# Sequence changes in a minibinder against an HPr family phosphocarrier

The target was an HPr family phosphocarrier from Bacillota.

Target sequence: MIVRELEVLNELGFHSRVACRITRSAGEFQSSVHVKKNGQSFDLKNVTGVMMANAKHGDVVTVEIEGPDEEAAAAAMEKLFAEKFGER

Starting binder sequence: MDDEEEDEEVLMELFKNMAKQGIYSEKSIKFVVKKLKEQFGKDLIYKAAEKLAKNFSPELGKLIIEALKKIQ

The predicted pose of the binder on its target:
Amino acid sequence: MIVRELEVLNELGFHSRVACRITRSAGEFQSSVHVKKNGQSFDLKNVTGVMMANAKHGDVVTVEIEGPDEEAAAAAMEKLFAEKFGER
Amino acid sequence: MDDEEEDEEVLMELFKNMAKQGIYSEKSIKFVVKKLKEQFGKDLIYKAAEKLAKNFSPELGKLIIEALKKIQ
Repeated sequence: MIVRELEVLNELGFHSRVACRITRSAGEFQSSVHVKKNGQSFDLKNVTGVMMANAKHGDVVTVEIEGPDEEAAAAAMEKLFAEKFGER
Repeated sequence: MDDEEEDEEVLMELFKNMAKQGIYSEKSIKFVVKKLKEQFGKDLIYKAAEKLAKNFSPELGKLIIEALKKIQ
């Protein structure tokens, strides 16, 4: 299991368009991908889960990745967050 | 393509993900629809939900439409 602390850098946070981008990326991997926020766990392969996590600009979330391709999935999540999900 | 077409495609992708995952409830649908209304407007959500009901998931499409009717 890989654990990463990732900051939400885009201005609008986890809104619907970002939720689609996150789930598309996470869905490419066999590993489970979850974000932990406020004692709750949200599946990043489920668009409803991403939106319910409701992370905001400046939030630091704990992303947990576990599975056969966990290293690739973690690298993809790190890149996606760092790139602001393709937003400003 | 114009912003309305792109927005409709985002809504369809979101709804298809919900349908494929099969993990939704009245509570989660209500939450999602409420959040989408903040970004997309009711008419576009309705249009996408009708397309979803017709072409992909009649069950989820109907639930989204019902939730949308209950939200102003």

All structures and binding outcomes described here were computed, and none came from measurement.

## Trial 1: L14F and Q39E

With L14F and Q39E in the binder, computed binding went up sharply. On helix 1, L14 had packed against target S16, C20 and V47; the larger phenylalanine also reached A19 and M51. On helix 2, E39 kept the hydrogen bond of Q39 to target S16, added one to its backbone and packed against it. Fuller hydrophobic coverage and a charged hydrogen-bond acceptor may both have helped, but the trial did not separate them. Both changes entered the parent sequence.

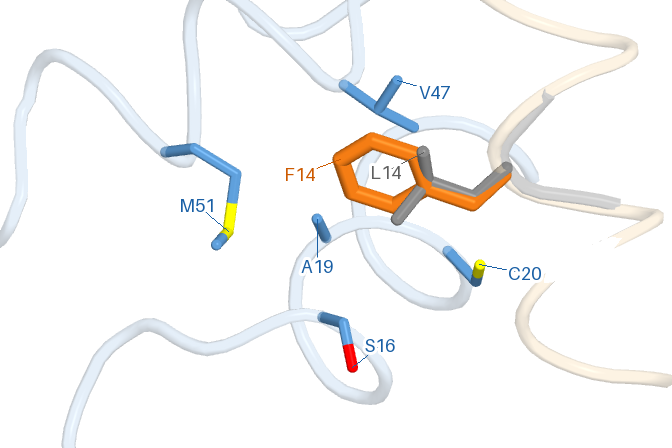
Binder change L14F, with the old side chain in gray, the new one in orange and target S16, A19, C20, V47 and M51 in blue. Only one of the repeated predictions is pictured each time, with dashes for its possible hydrogen bonds; the text counts only contacts that most of the models share.

## Trial 2: E13M and V32I

Combining E13M with V32I gave a poorer predicted binder than the parent sequence. Methionine at position 13 of helix 1 still touched target C20 but could not form the glutamate's salt bridge to target R24. On helix 2, I32 kept the valine's contact with target T48 and added M51. Either the lost charge pair or the added bulk could have been responsible, and neither change was kept.

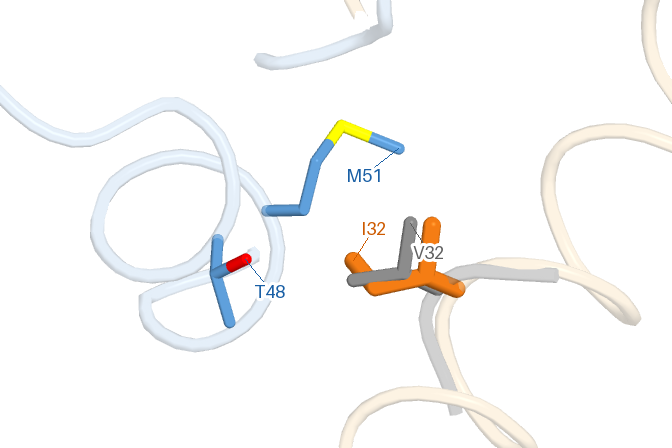
Binder change V32I beside target T48 and M51.

## Trial 3: E6H and N17A

The helix 1 changes E6H and N17A were together predicted to be very harmful. Histidine lost the packing and salt bridge of E6 with target R17. Alanine still touched target V47 but lacked the amide through which binder N17 had hydrogen-bonded to the backbone of target K45 and V47. Binder F31 also parted from target M51, and binder V32 from target T48, suggesting a wider loosening. The pair was discarded.

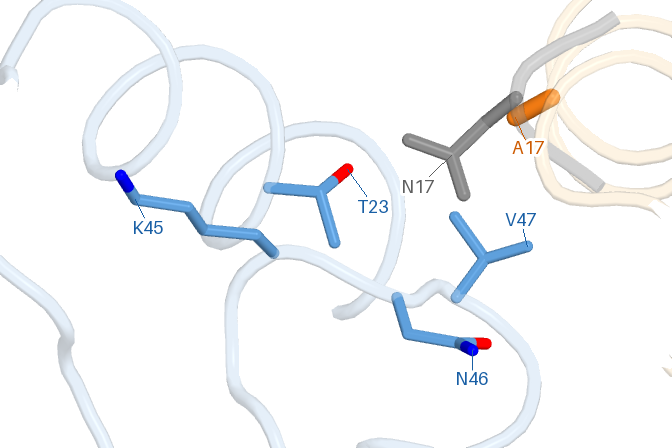
Binder change N17A with target T23, K45, N46 and V47.

## Trial 4: E6W and E39H

E6W with E39H made a far poorer predicted binder and was not retained. In the parent sequence, E6 had paired with target R17 and E39 had hydrogen-bonded to target S16. The variant could not be placed reliably on the target, so its new contacts were unknown. Removing both carboxylates plausibly deprived it of polar anchors.

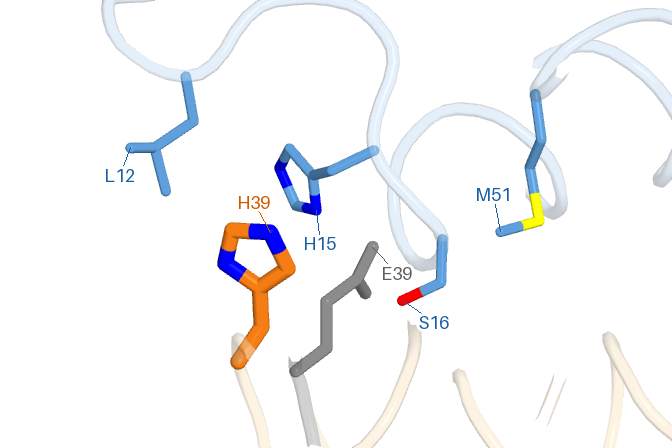
Binder change E39H with target L12, H15, S16 and M51.

## Trial 5: E13D

Computed binding went down with E13D alone. Aspartate preserved the salt bridge to target R24 but, being a methylene shorter, lost the glutamate's packing against target C20. Charge alone therefore seemed insufficient at this position, and E13 stayed.

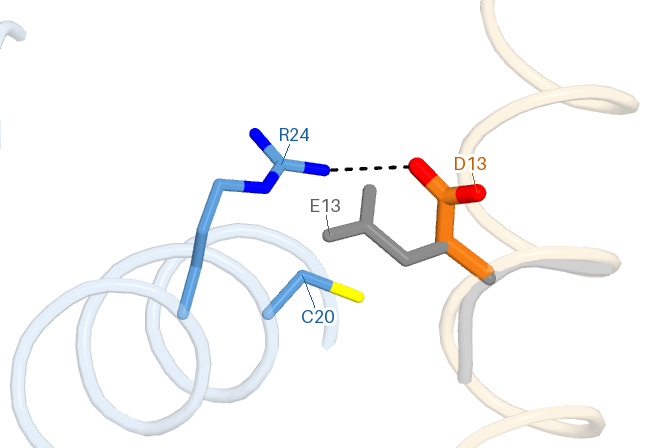
Binder change E13D beside target C20 and R24.

## Trial 6: V32Y

V32Y was predicted to be harmful. Tyrosine touched target M51 as well as T48, the valine's partner, and binder M18 also came against T48. However, binder F14 lost target A19, and binder F31 lost target M51 and M52. The bulky ring appeared to gain contact at the expense of existing packing, and valine was retained.

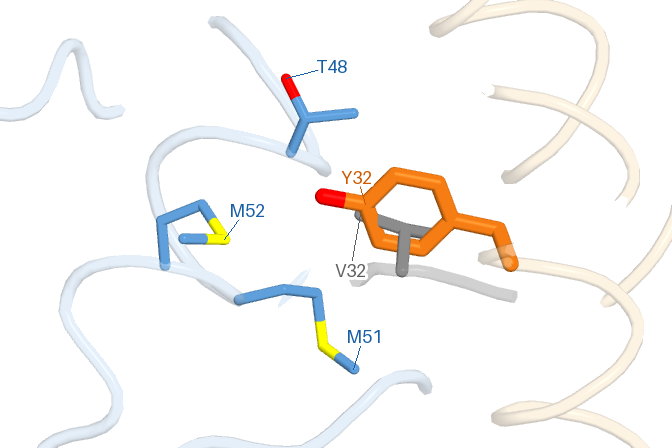
Binder change V32Y with target T48, M51 and M52.

## Trial 7: M1S

M1S produced a better predicted binder. Neither methionine nor serine, in the loop at the binder's N terminus, made a persistent contact with the target, so the contacts did not explain the gain. The change joined L14F and Q39E in the parent sequence.

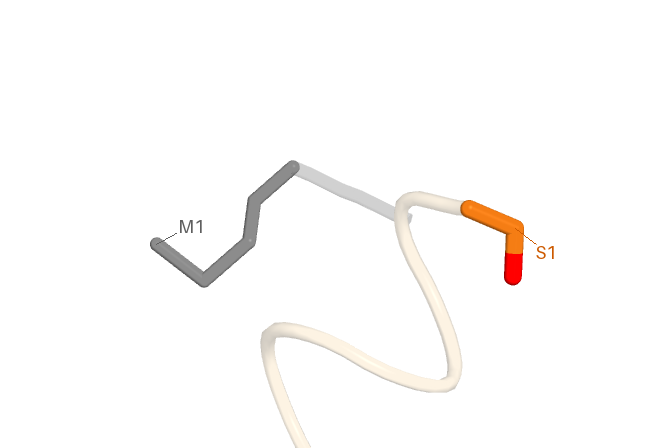
Binder change M1S, with the old binder laid onto the new pose and no target residue near enough to draw.

## Trial 8: E13D and S28I

When E13D was paired with S28I, computed binding went down. D13 again held the salt bridge to target R24 without touching C20. On helix 2, S28 had only grazed target T48 and M52, whereas isoleucine packed against T48. That added contact evidently did not make up for the shortened acid, and both changes were dropped.

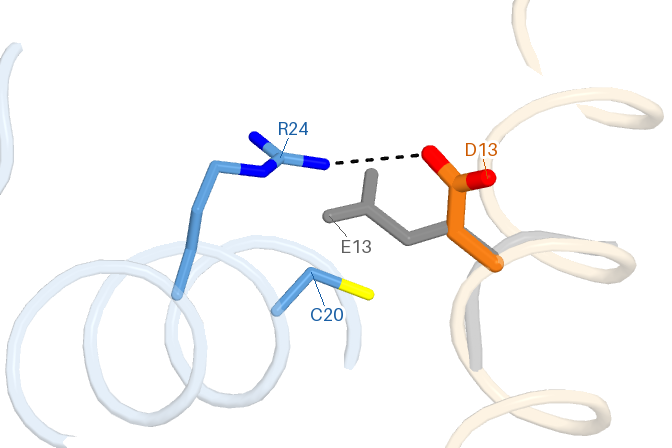
Binder change E13D with target C20 and R24.

## Trial 9: D7S and F14D

Computed binding went down steeply with D7S and F14D. On helix 1, D7 had formed a salt bridge with target R17, and F14 had covered target S16, A19, C20, V47 and M51. No dependable binding arrangement emerged for the variant. A carboxylate would be costly to bury in that largely nonpolar patch, although removal of the D7 charge may also have contributed. Neither change was carried forward.

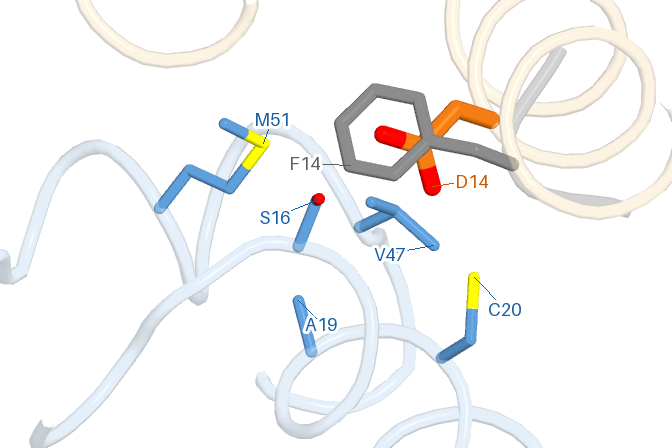
Binder change F14D with target S16, A19, C20, V47 and M51.

## Trial 10: N17Y

The N17Y variant was a poorer predicted binder. Tyrosine kept contact with target V47 and reached C20 and T23, but gave up the asparagine's hydrogen bonds to the backbone of target K45 and V47. Elsewhere, binder E6 gained a salt bridge to target R17, binder Q21 bonded to the target V47 backbone, and binder K35 left target M51. These gains apparently could not replace a small amide suited to the exposed backbone, and N17 remained.

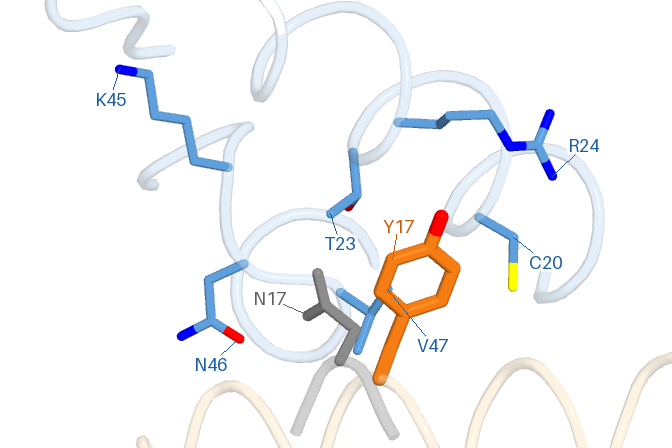
Binder change N17Y with target C20, T23, R24, K45, N46 and V47.

## Trial 11: E13D and E39Q

E13D together with the reversion E39Q was predicted to be very harmful and was rejected. Here D13 kept target C20 but lost the salt bridge to R24. Q39 still hydrogen-bonded to target S16, without the glutamate's backbone bond or packing. Binder D7 lost its salt bridge and binder N17 its backbone bonds, while binder E6 engaged target R17 and binder M18 and Q21 engaged target V47. Because E13D alone had cost less, the result suggested that E39 mattered in its own right.

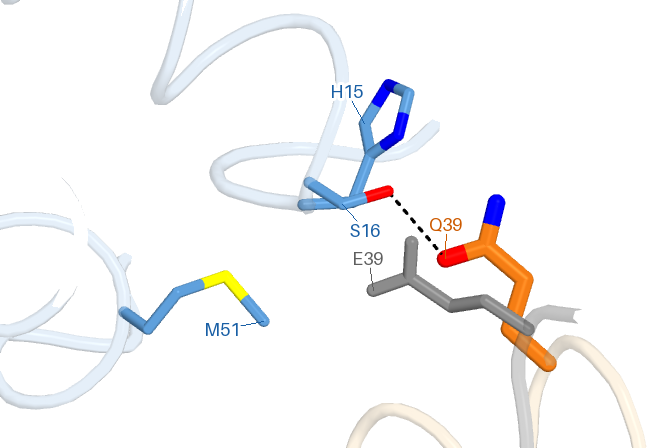
Binder change E39Q beside target H15, S16 and M51.

## Trial 12: F31M and F40L

The helix 2 changes F31M and F40L sent computed binding down. M31 retained target M52 but lost M51, and L40 only brushed target S16, against which F40 had packed. Binder K35 no longer lay near the like charge of target K56. Reduced packing after removal of the rings was a plausible cause, though neither change was isolated. Both phenylalanines stayed.

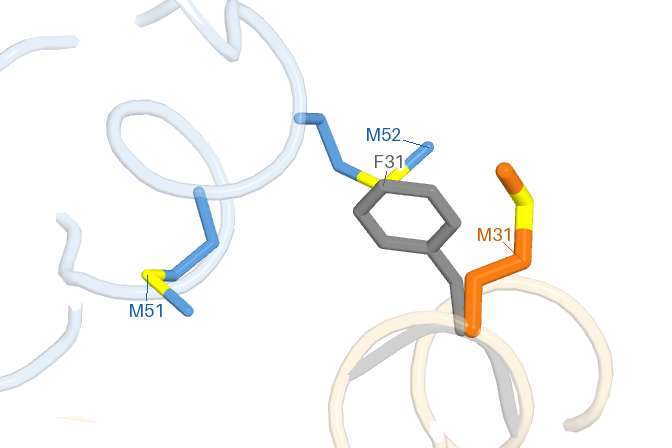
Binder change F31M with target M51 and M52.

## Trial 13: V10A and S28P

V10A with S28P yielded a poorer predicted binder. On helix 1, A10 touched target R17 as valine had, while P28 packed against target T48 more fully than serine. New contacts linked binder E6, Q21 and V32 to target R17, V47 and M51, respectively, but binder N17 lost its bonds to the backbone of target K45 and V47. Proline in helix 2 or the smaller alanine might have shifted the binder. The parent sequence was unchanged.

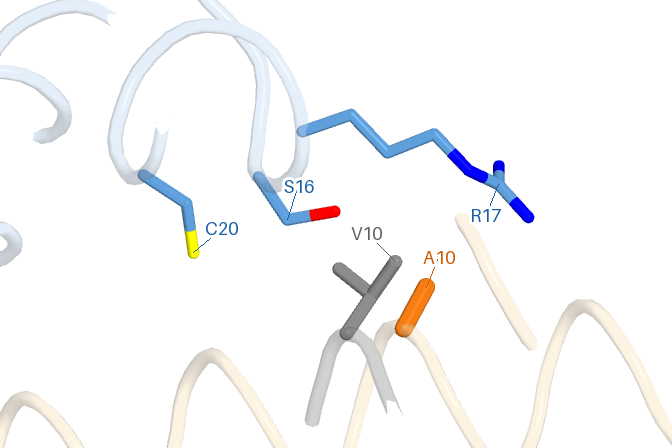
Binder change V10A with target S16, R17 and C20.

## Trial 14: F40H

F40H was predicted to be harmless, with no clear benefit. Histidine replaced the phenylalanine's packing against target S16 with a hydrogen bond to the same residue. A polar ring seemed to serve about as well as a nonpolar one beside this serine. The change was not adopted.

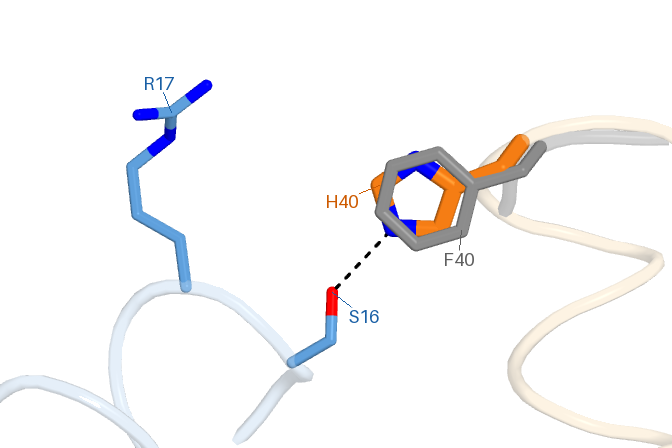
Binder change F40H beside target S16 and R17.

## Trial 15: K35R

Computed binding stayed about level with K35R on helix 2. Like lysine, arginine packed against target M51 and lay near the positive charge of target K56. It added hydrogen bonds to target N54 and to the backbone of target F14 and M51. These brought no evident gain, perhaps because they merely replaced bonds to water, and K35 was kept.

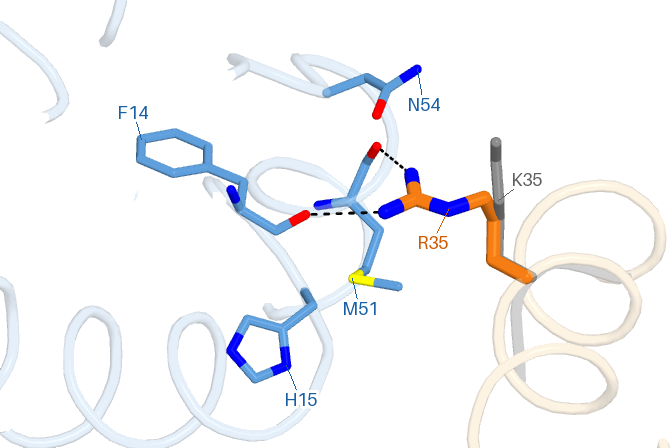
Binder change K35R with target F14, H15, M51 and N54.

## Trial 16: F31Y

F31Y gave a predicted binder comparable to the parent sequence and was not carried forward. Tyrosine preserved the packing against target M51 and M52 and added a hydrogen bond to the M51 backbone, while binder K35 ceased to lie near target K56. The aromatic ring shared by both residues probably supplied what these methionines needed.

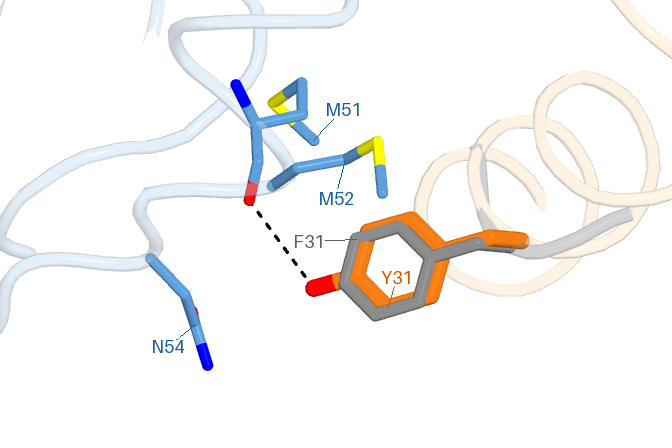
Binder change F31Y with target M51, M52 and N54.

## Trial 17: Q21N

Q21N on helix 1 left computed binding essentially unchanged. Both amides hydrogen-bonded to the backbone of target K45 and packed against target N46, which likely explained why the shorter side chain was tolerated. The parent sequence retained Q21.

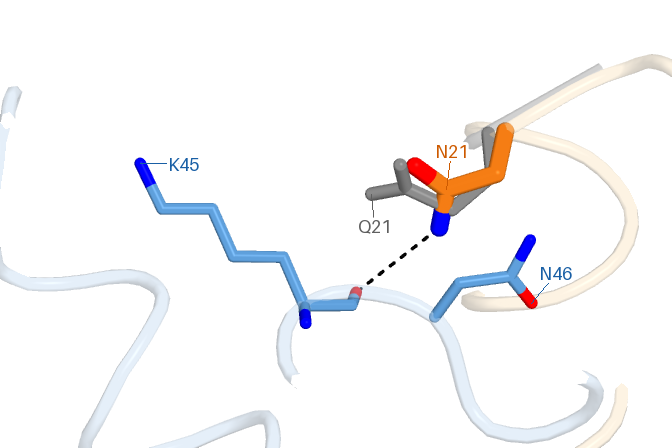
Binder change Q21N beside target K45 and N46.

## Trial 18: F56H

F56H was predicted to be neither helpful nor harmful. This helix 3 position made no lasting contact with the target as either phenylalanine or histidine, consistent with the neutral result. The change was not kept.

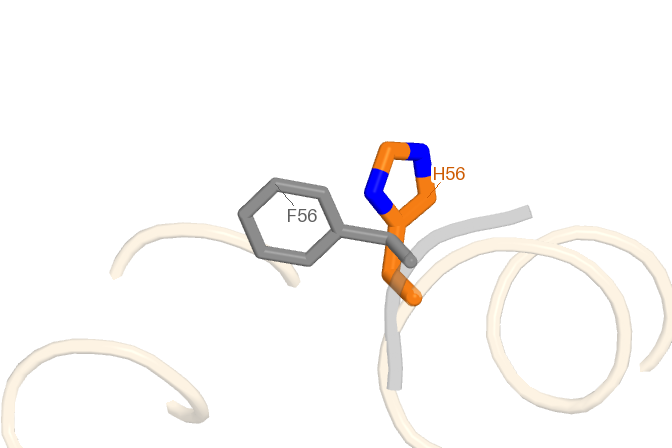
Binder change F56H, with no target residue near enough to draw.

## Trial 19: K35N

With K35N, computed binding went down. Asparagine still touched target M51 and removed the like-charge pairing with target K56, so the contacts did not readily explain the loss. Since arginine had been tolerated, a long or positively charged side chain may have been preferred here. Lysine remained.

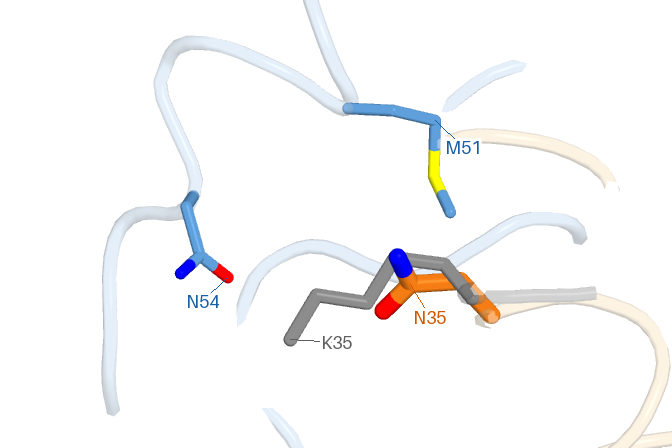
Binder change K35N with target M51 and N54.

## Final design: M1S, L14F and Q39E

The best design was the parent sequence established in trial 7, carrying M1S, L14F and Q39E. It was a far better predicted binder than the starting design, and its interface was modelled with confidence.

Final binder sequence: SDDEEEDEEVLMEFFKNMAKQGIYSEKSIKFVVKKLKEEFGKDLIYKAAEKLAKNFSPELGKLIIEALKKIQ

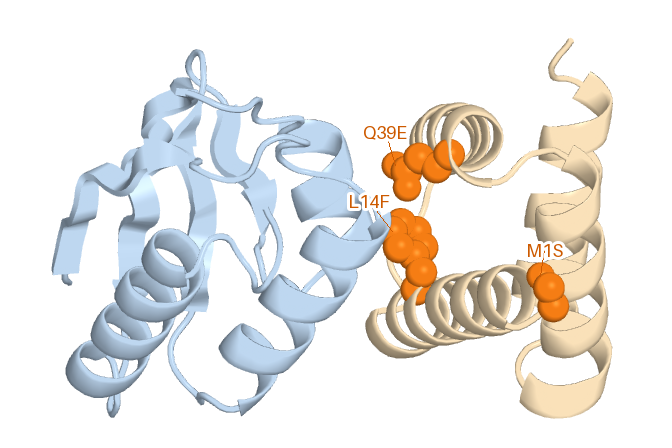
The whole final complex, with the target in pale blue, the binder in pale orange and the side chains that differ from the start as orange spheres.

## What the predictions favored

The predictions favored a hydrophobic center presented by binder helices 1 and 2. Phenylalanine at position 14 covered the target patch around A19, C20, V47 and M51, although its benefit was seen only alongside Q39E. Position 31 suited an aromatic ring against target M51 and M52, and position 32 a compact valine against target T48.

Around this center, they favored polar side chains of suitable reach: glutamate at 39 for target S16 and its backbone, glutamate at 13 for both target C20 and R24, and asparagine at 17 for the backbone of target K45 and V47. Binder D7 and V10 held target R17, though neither was changed alone. There was latitude for either amide at 21, lysine or arginine at 35, and phenylalanine or histidine at 40. Serine was preferred to methionine at position 1 for no visible structural reason.

The predictions argued against shortening binder E13, placing tyrosine at 17 or 32, and placing asparagine at 35. Paired changes also cautioned against a charge at 14, alanine at 17, and removal of the acids facing target S16 and R17. Added contacts generally failed to raise computed binding when they displaced existing packing or backbone hydrogen bonds.